A protein surface rich in arginine poses a chemical problem: a binder must accommodate flexible, well-hydrated positive charges while also covering the nonpolar groups and exposed backbone between them. Virulence-associated protein E from Alphaproteobacteria presented such a site to an 87-residue minibinder.

Target sequence: MRFQPTSETLTIVARLGGHWNGRYALVPCPAHEDRTPSLSIRQGRHSILVHCFAGCDGGDVMRAIRHVLGHPVSSQRALPVPANNRTAPFQRLWSEGGAIAGTLAHRYLREIRGITLLPPDVRFHPACPMGRGPAPRRLPALLVGVFDAQRLIAIQRLFLDPITGQRTHRMMLGNSRGGTWPASFAGDTMRIAEGFETACAYRQLSGREAGTCFGLRNFAGFAVGSGIRQVILLPDNDQEGAQAASAAVAARQSPKVPFAIERCPTDFNDWADMIRPDRYRPAA

Starting binder: MVDYANMTKAERKEALEDKFDRYEEFDEDFQRDVLKLVDLDLAEMSLDELEDALDEIAKKHPPVDPDLVEYVFIYLAMMIIQLKAAR

All structures and binding outcomes here were computational estimates, and none was measured.

In the starting model, binder Glu24, Phe26 and Glu28 formed backbone hydrogen bonds with target Gly174, Met172 and Arg170, respectively. Around this short strand, binder carboxylates paired with target arginines.

## Design 1: I74M

The predicted binding call for I74M was a loss relative to the start. Binder Ile74, in helix 4, had no steady target contact. The methionine variant could not be placed reliably, so contacts offered no explanation.

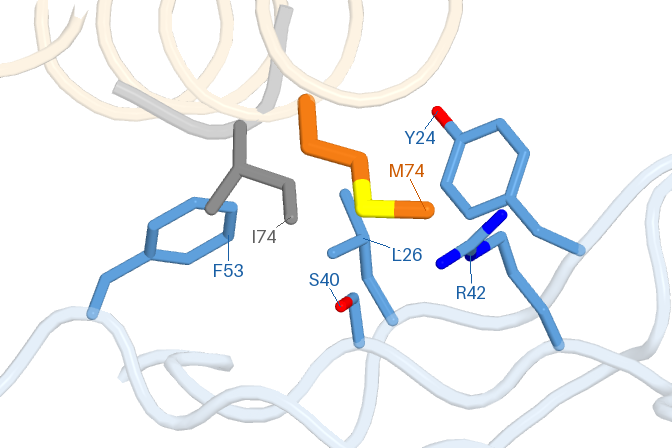
I74M near target Tyr24, Arg42 and Phe53, with the old side chain gray, the new one orange and target residues blue. These views use one predicted model apiece and draw its polar contacts as dashes; the discussion ignores those that don't recur across predictions.

## Design 2: K13G and Y23N

In the K13G/Y23N variant, the modelled interaction was weakened. In helix 1, binder Lys13 had rested against target Arg217, and binder Tyr23 against target Arg132. Smaller residues plausibly gave up this packing, although no dependable complex emerged.

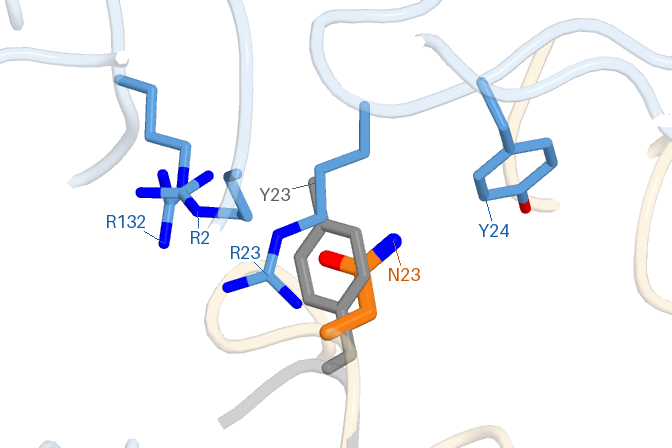
Y23N with target Arg2, Arg23, Tyr24 and Arg132.

## Design 3: D65E

Bearing D65E, the binder was predicted to bind less strongly. Its loop residue Asp65 had no lasting contact, and glutamate retained the charge. The variant's position was uncertain, leaving the loss unexplained.

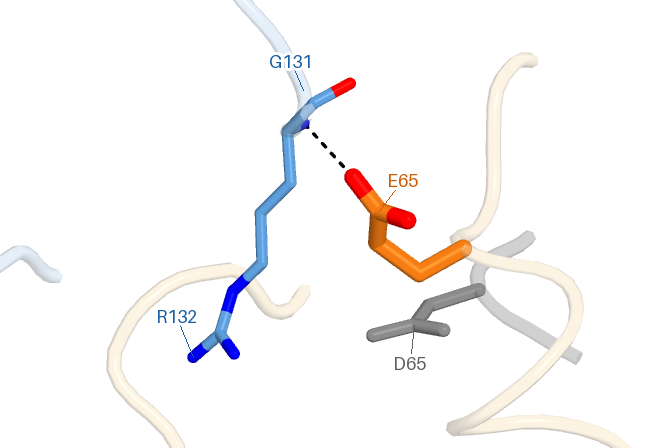
D65E beside target Gly131 and Arg132.

## Design 4: Y75I

With Y75I, the modelled binder appeared to bind less tightly. Its Tyr75, in helix 4, had not consistently touched the target, and no reliable arrangement showed why losing the ring mattered.

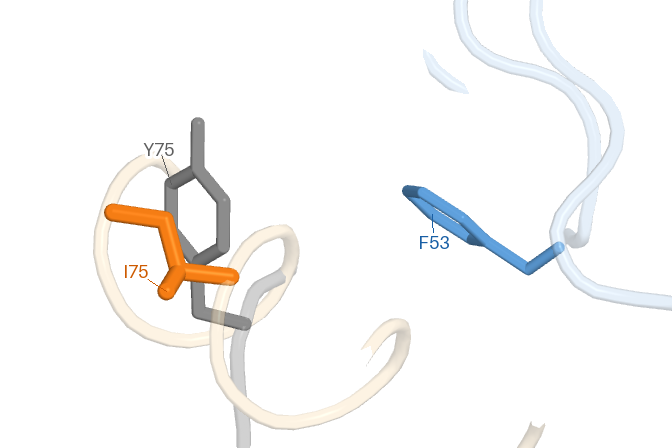
Y75I near target Phe53.

## Design 5: E17Y and F26Y

With the start as baseline, E17Y and F26Y greatly raised predicted affinity. In helix 1, binder Tyr17 gave up glutamate's salt bridge but still packed against target Arg217, which now paired with binder Glu14. An aromatic ring can suit arginine's flat guanidinium group. On the strand, binder Tyr26 kept phenylalanine's backbone bond and packing with target Met172. Neither substitution was tested alone, and both were carried forward.

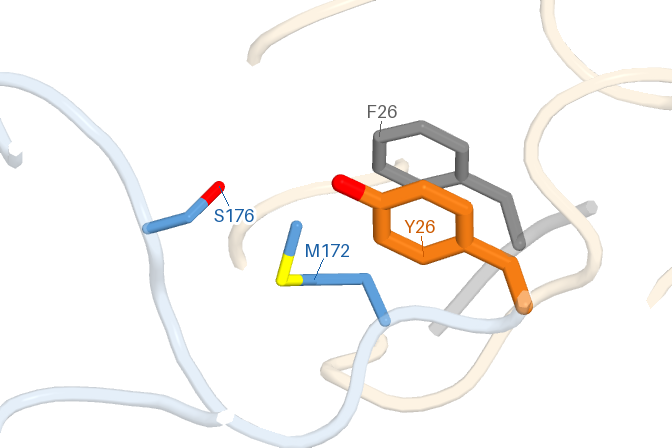
F26Y with target Met172 and Ser176.

## Design 6: Y17W

The computed call for Y17W was a large loss against the new best design so far. Binder Trp17 still lay against target Arg217, but the binder shifted, bringing its Ile74 onto target Phe53. The larger ring may have fitted poorly.

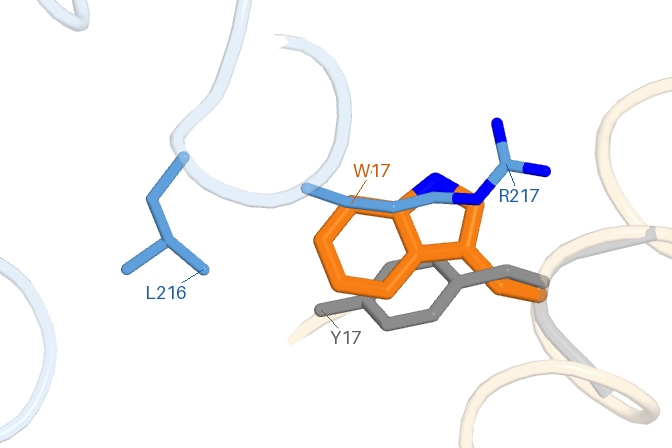
Y17W near target Leu216 and Arg217, with the old binder laid onto the new pose.

## Design 7: Y26V and E28W

In the Y26V/E28W variant, the predicted interaction was weakened. Binder Val26 lost the backbone bond to target Met172, and binder Glu24 released target Gly174 as the complex rearranged. In helix 2, binder Trp28 reached target Phe214 and Gly215 but lacked glutamate's hydrogen bond to target Gln156 and salt bridge to target Arg170. The new contacts apparently could not compensate.

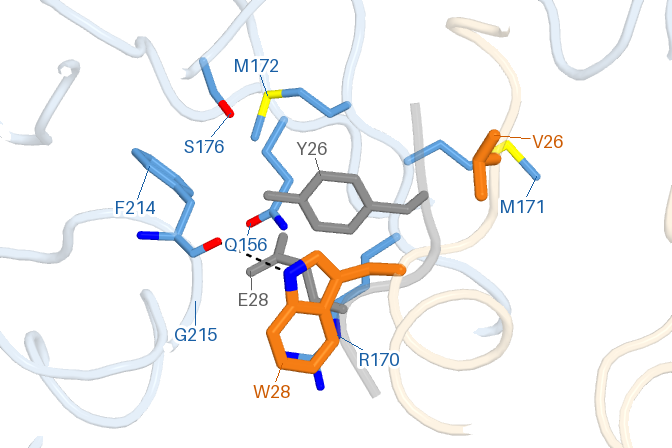
Y26V and E28W with target Gln156, Arg170, Met172 and Phe214.

## Design 8: D18W and Y23F

Bearing D18W and Y23F, the binder was expected to bind far less strongly. In helix 1, binder Asp18 had paired with target Arg177, and binder Tyr23 had packed against target Arg132. Losing the charge or the hydroxyl could have mattered, but the variant had no trustworthy placement.

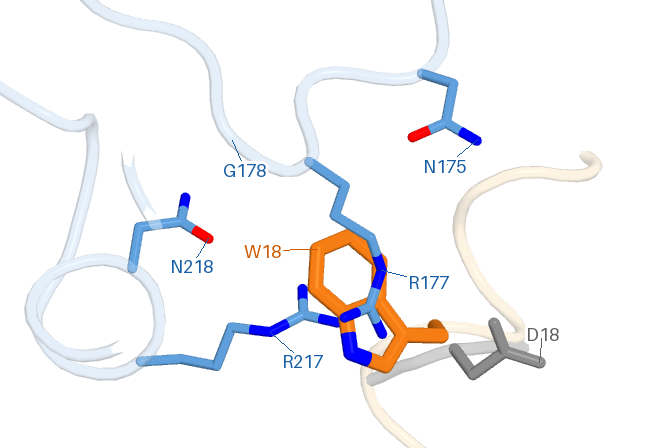
D18W laid onto the earlier pose, near target Asn175, Arg177 and Arg217.

## Design 9: E28S

With E28S, the modelled binder appeared to bind far less tightly. In a shifted complex, binder Ser28 kept the backbone bond to target Arg170 but lost the salt bridge, along with contacts to target Gln156 and Met172. This suggested that glutamate's side chain supplied what backbone pairing alone could not.

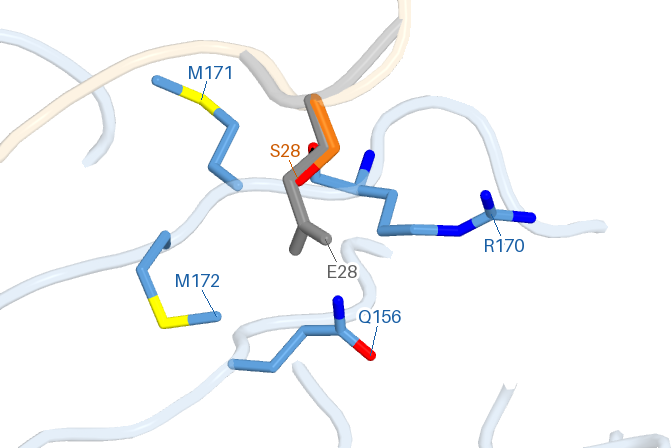
E28S near target Gln156, Arg170 and Met172, with the old binder laid onto the new pose.

## Design 10: E28Y

Against the best design so far, E28Y sharply lowered predicted affinity. No reliable complex was obtained. Since serine had also fared badly, binder Glu28 probably contributed through charge and hydrogen bonding that bulk could not replace.

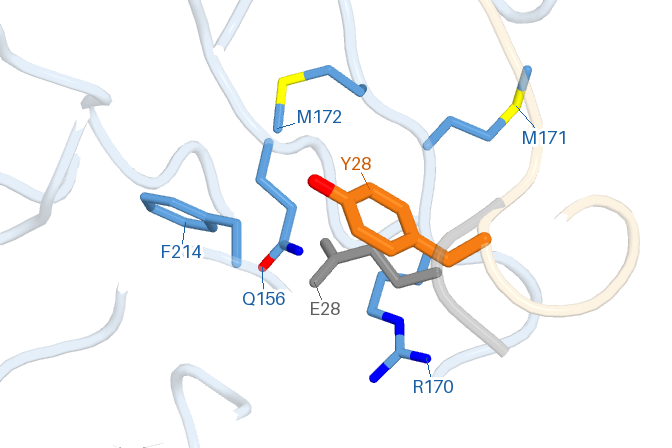
E28Y with target Gln156, Arg170 and Phe214.

## Design 11: Y17E and P63G

The predicted call for Y17E with P63G was a large loss. Binder Glu17 still touched target Arg217, but the binder moved and its Glu14 lost that arginine. Binder Pro63, in a loop, had packed against target Met130 and His169, whereas glycine only grazed the histidine. Either missing ring could have been responsible.

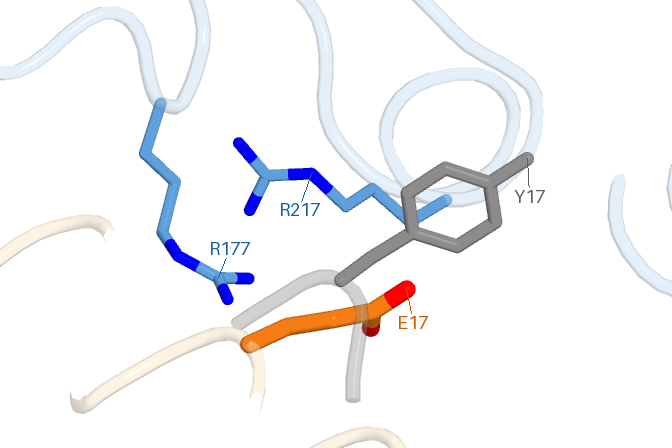
Y17E with target Arg177 and Arg217.

## Design 12: I74M

In the I74M variant, now carrying binder Tyr17 and Tyr26, the modelled interaction was strengthened. The binder shifted, and its Met74 packed against target His51 and Phe53, where isoleucine had made no steady contact. Flexible, sulfur-containing methionine suits aromatic neighbours, but its loss in design 1 implied that the benefit depended on the earlier substitutions. I74M was kept.

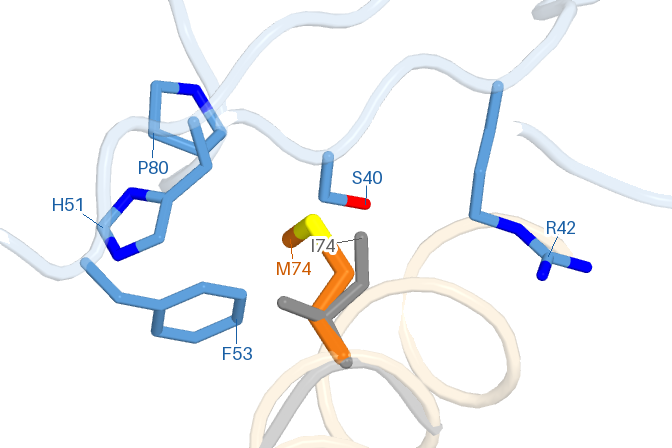
I74M near target His51 and Phe53, with the old binder laid onto the new pose.

## Design 13: D65Y

Bearing D65Y, the binder was predicted to bind much less strongly. Its Asp65 had only brushed target Arg132. Tyrosine hydrogen-bonded to the backbone of target Gly131, but binder Tyr23 left target Pro82 as the binder moved. Together with D65E, this suggested that the loop preferred a short side chain.

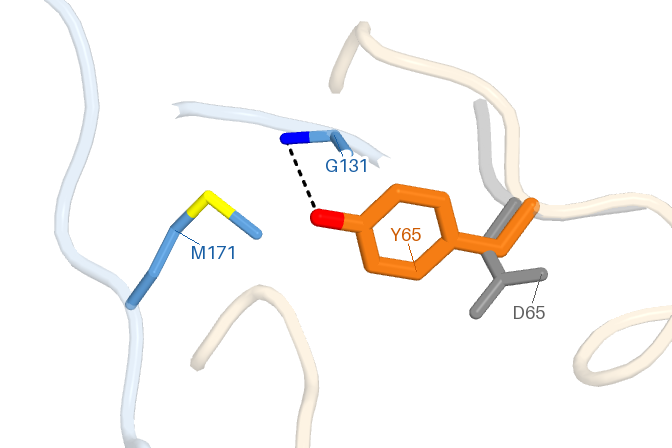
D65Y near target Gly131 and Met171, with the old binder laid onto the new pose.

## Design 14: H61Y

With H61Y, the modelled binder appeared to bind more tightly. Neither residue at this loop position steadily touched the target, so the effect was presumably indirect. Among other changes, binder Asp52 gained a salt bridge to target Arg2, and binder Met1 met target Ser38. H61Y was carried forward.

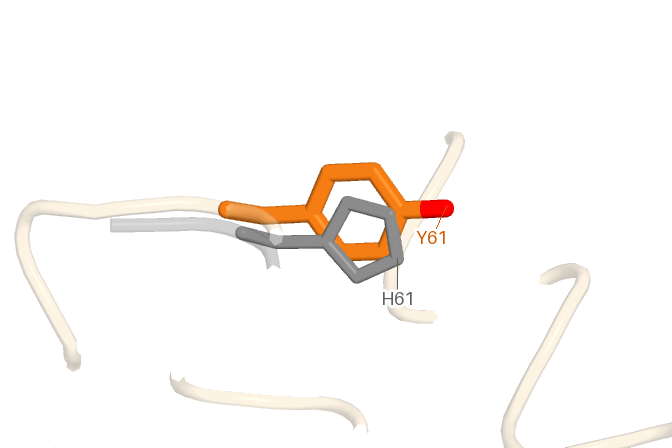
H61Y, with no target residue close enough to draw.

## Design 15: K19L and E24L

Relative to the best design so far, K19L and E24L raised predicted affinity. In the loop before the strand, binder Leu24 retained glutamate's contacts with target Gly174 and Asn175 and added target Asn85 and Ala88. In helix 1, binder Leu19 grazed target Leu79, where lysine had no steady contact. Binder Val2 and Tyr4 also engaged target Phe53. Broader nonpolar packing plausibly helped, and both substitutions were kept without being separated.

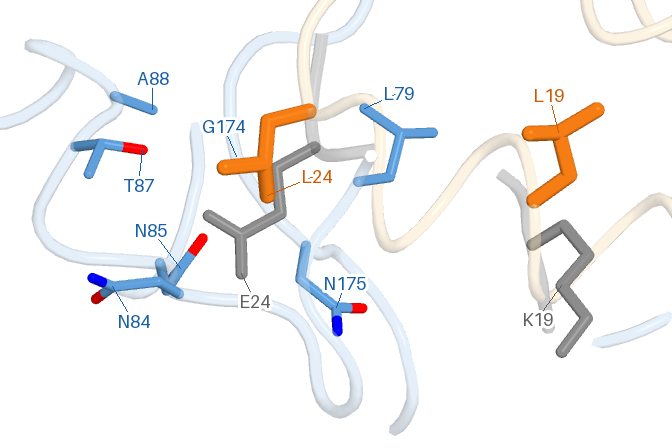
K19L and E24L with target Leu79, Asn85, Ala88, Gly174 and Asn175.

## Design 16: V2K and I80L

The computed call for V2K with I80L was essentially no change. Near the binder's amino terminus, Lys2 lost valine's packing against target Phe53 but retained the backbone bond. Binder position 80, in helix 4, made no steady contact either way. Neither substitution was adopted.

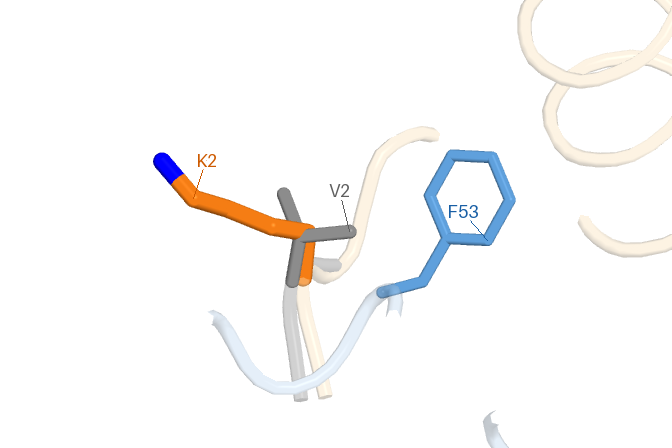
V2K beside target Phe53.

## Design 17: E28W and D55W

In the E28W/D55W variant, the predicted interaction was weakened. Binder Trp28 again traded the hydrogen bond to target Gln156 for contact with target Phe214. In helix 3, binder Trp55 packed against target Met1, which aspartate had scarcely reached. The loss fitted the other Glu28 replacements, though D55W may have contributed.

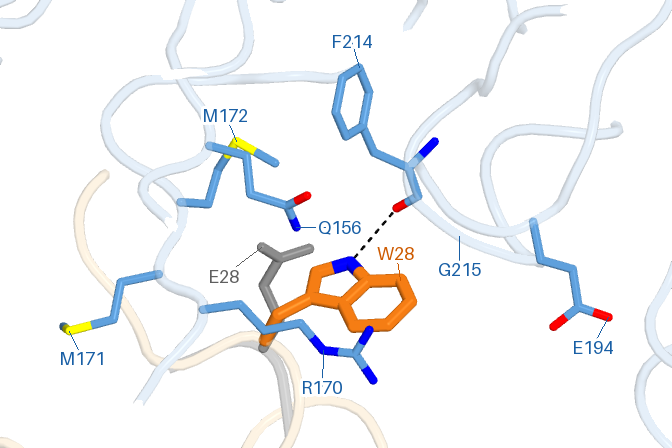
E28W with target Gln156, Arg170 and Phe214.

## What the predictions favored

Design 15 was the best overall, with predicted binding far better than the start. It carried E17Y, K19L, E24L, F26Y, H61Y and I74M.

Final binder: MVDYANMTKAERKEALYDLFDRYLEYDEDFQRDVLKLVDLDLAEMSLDELEDALDEIAKKYPPVDPDLVEYVFMYLAMMIIQLKAAR

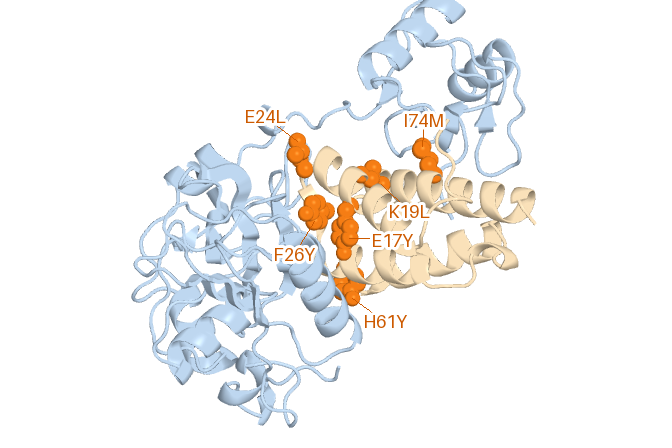
The final complex, with the target pale blue, the binder pale orange and side chains differing from the start as orange spheres.

The predictions favored backbone pairing from binder positions 24, 26 and 28 to target Gly174, Met172 and Arg170. The clearest side-chain preference was for binder Glu28, whose hydrogen bond to target Gln156 persisted in the final model. Binder Tyr17 against target Arg217, binder Tyr26 on the strand, and leucines at binder positions 19 and 24 were favored as pairs. Once Tyr17 and Tyr26 were present, binder Met74 suited the patch around target Phe53, and binder Tyr61 later helped without direct contact. Binder carboxylates, including Asp21, Glu25, Glu51 and Glu70, met the surrounding target arginines.

The predictions disfavored serine or aromatics at binder position 28, tryptophan at 17, and larger residues at 65. They also argued for retaining binder Tyr75 and, less certainly, Asp18, Tyr23 and Pro63. Extra bulk that gained a contact while disturbing established ones was repeatedly predicted to be a poor trade.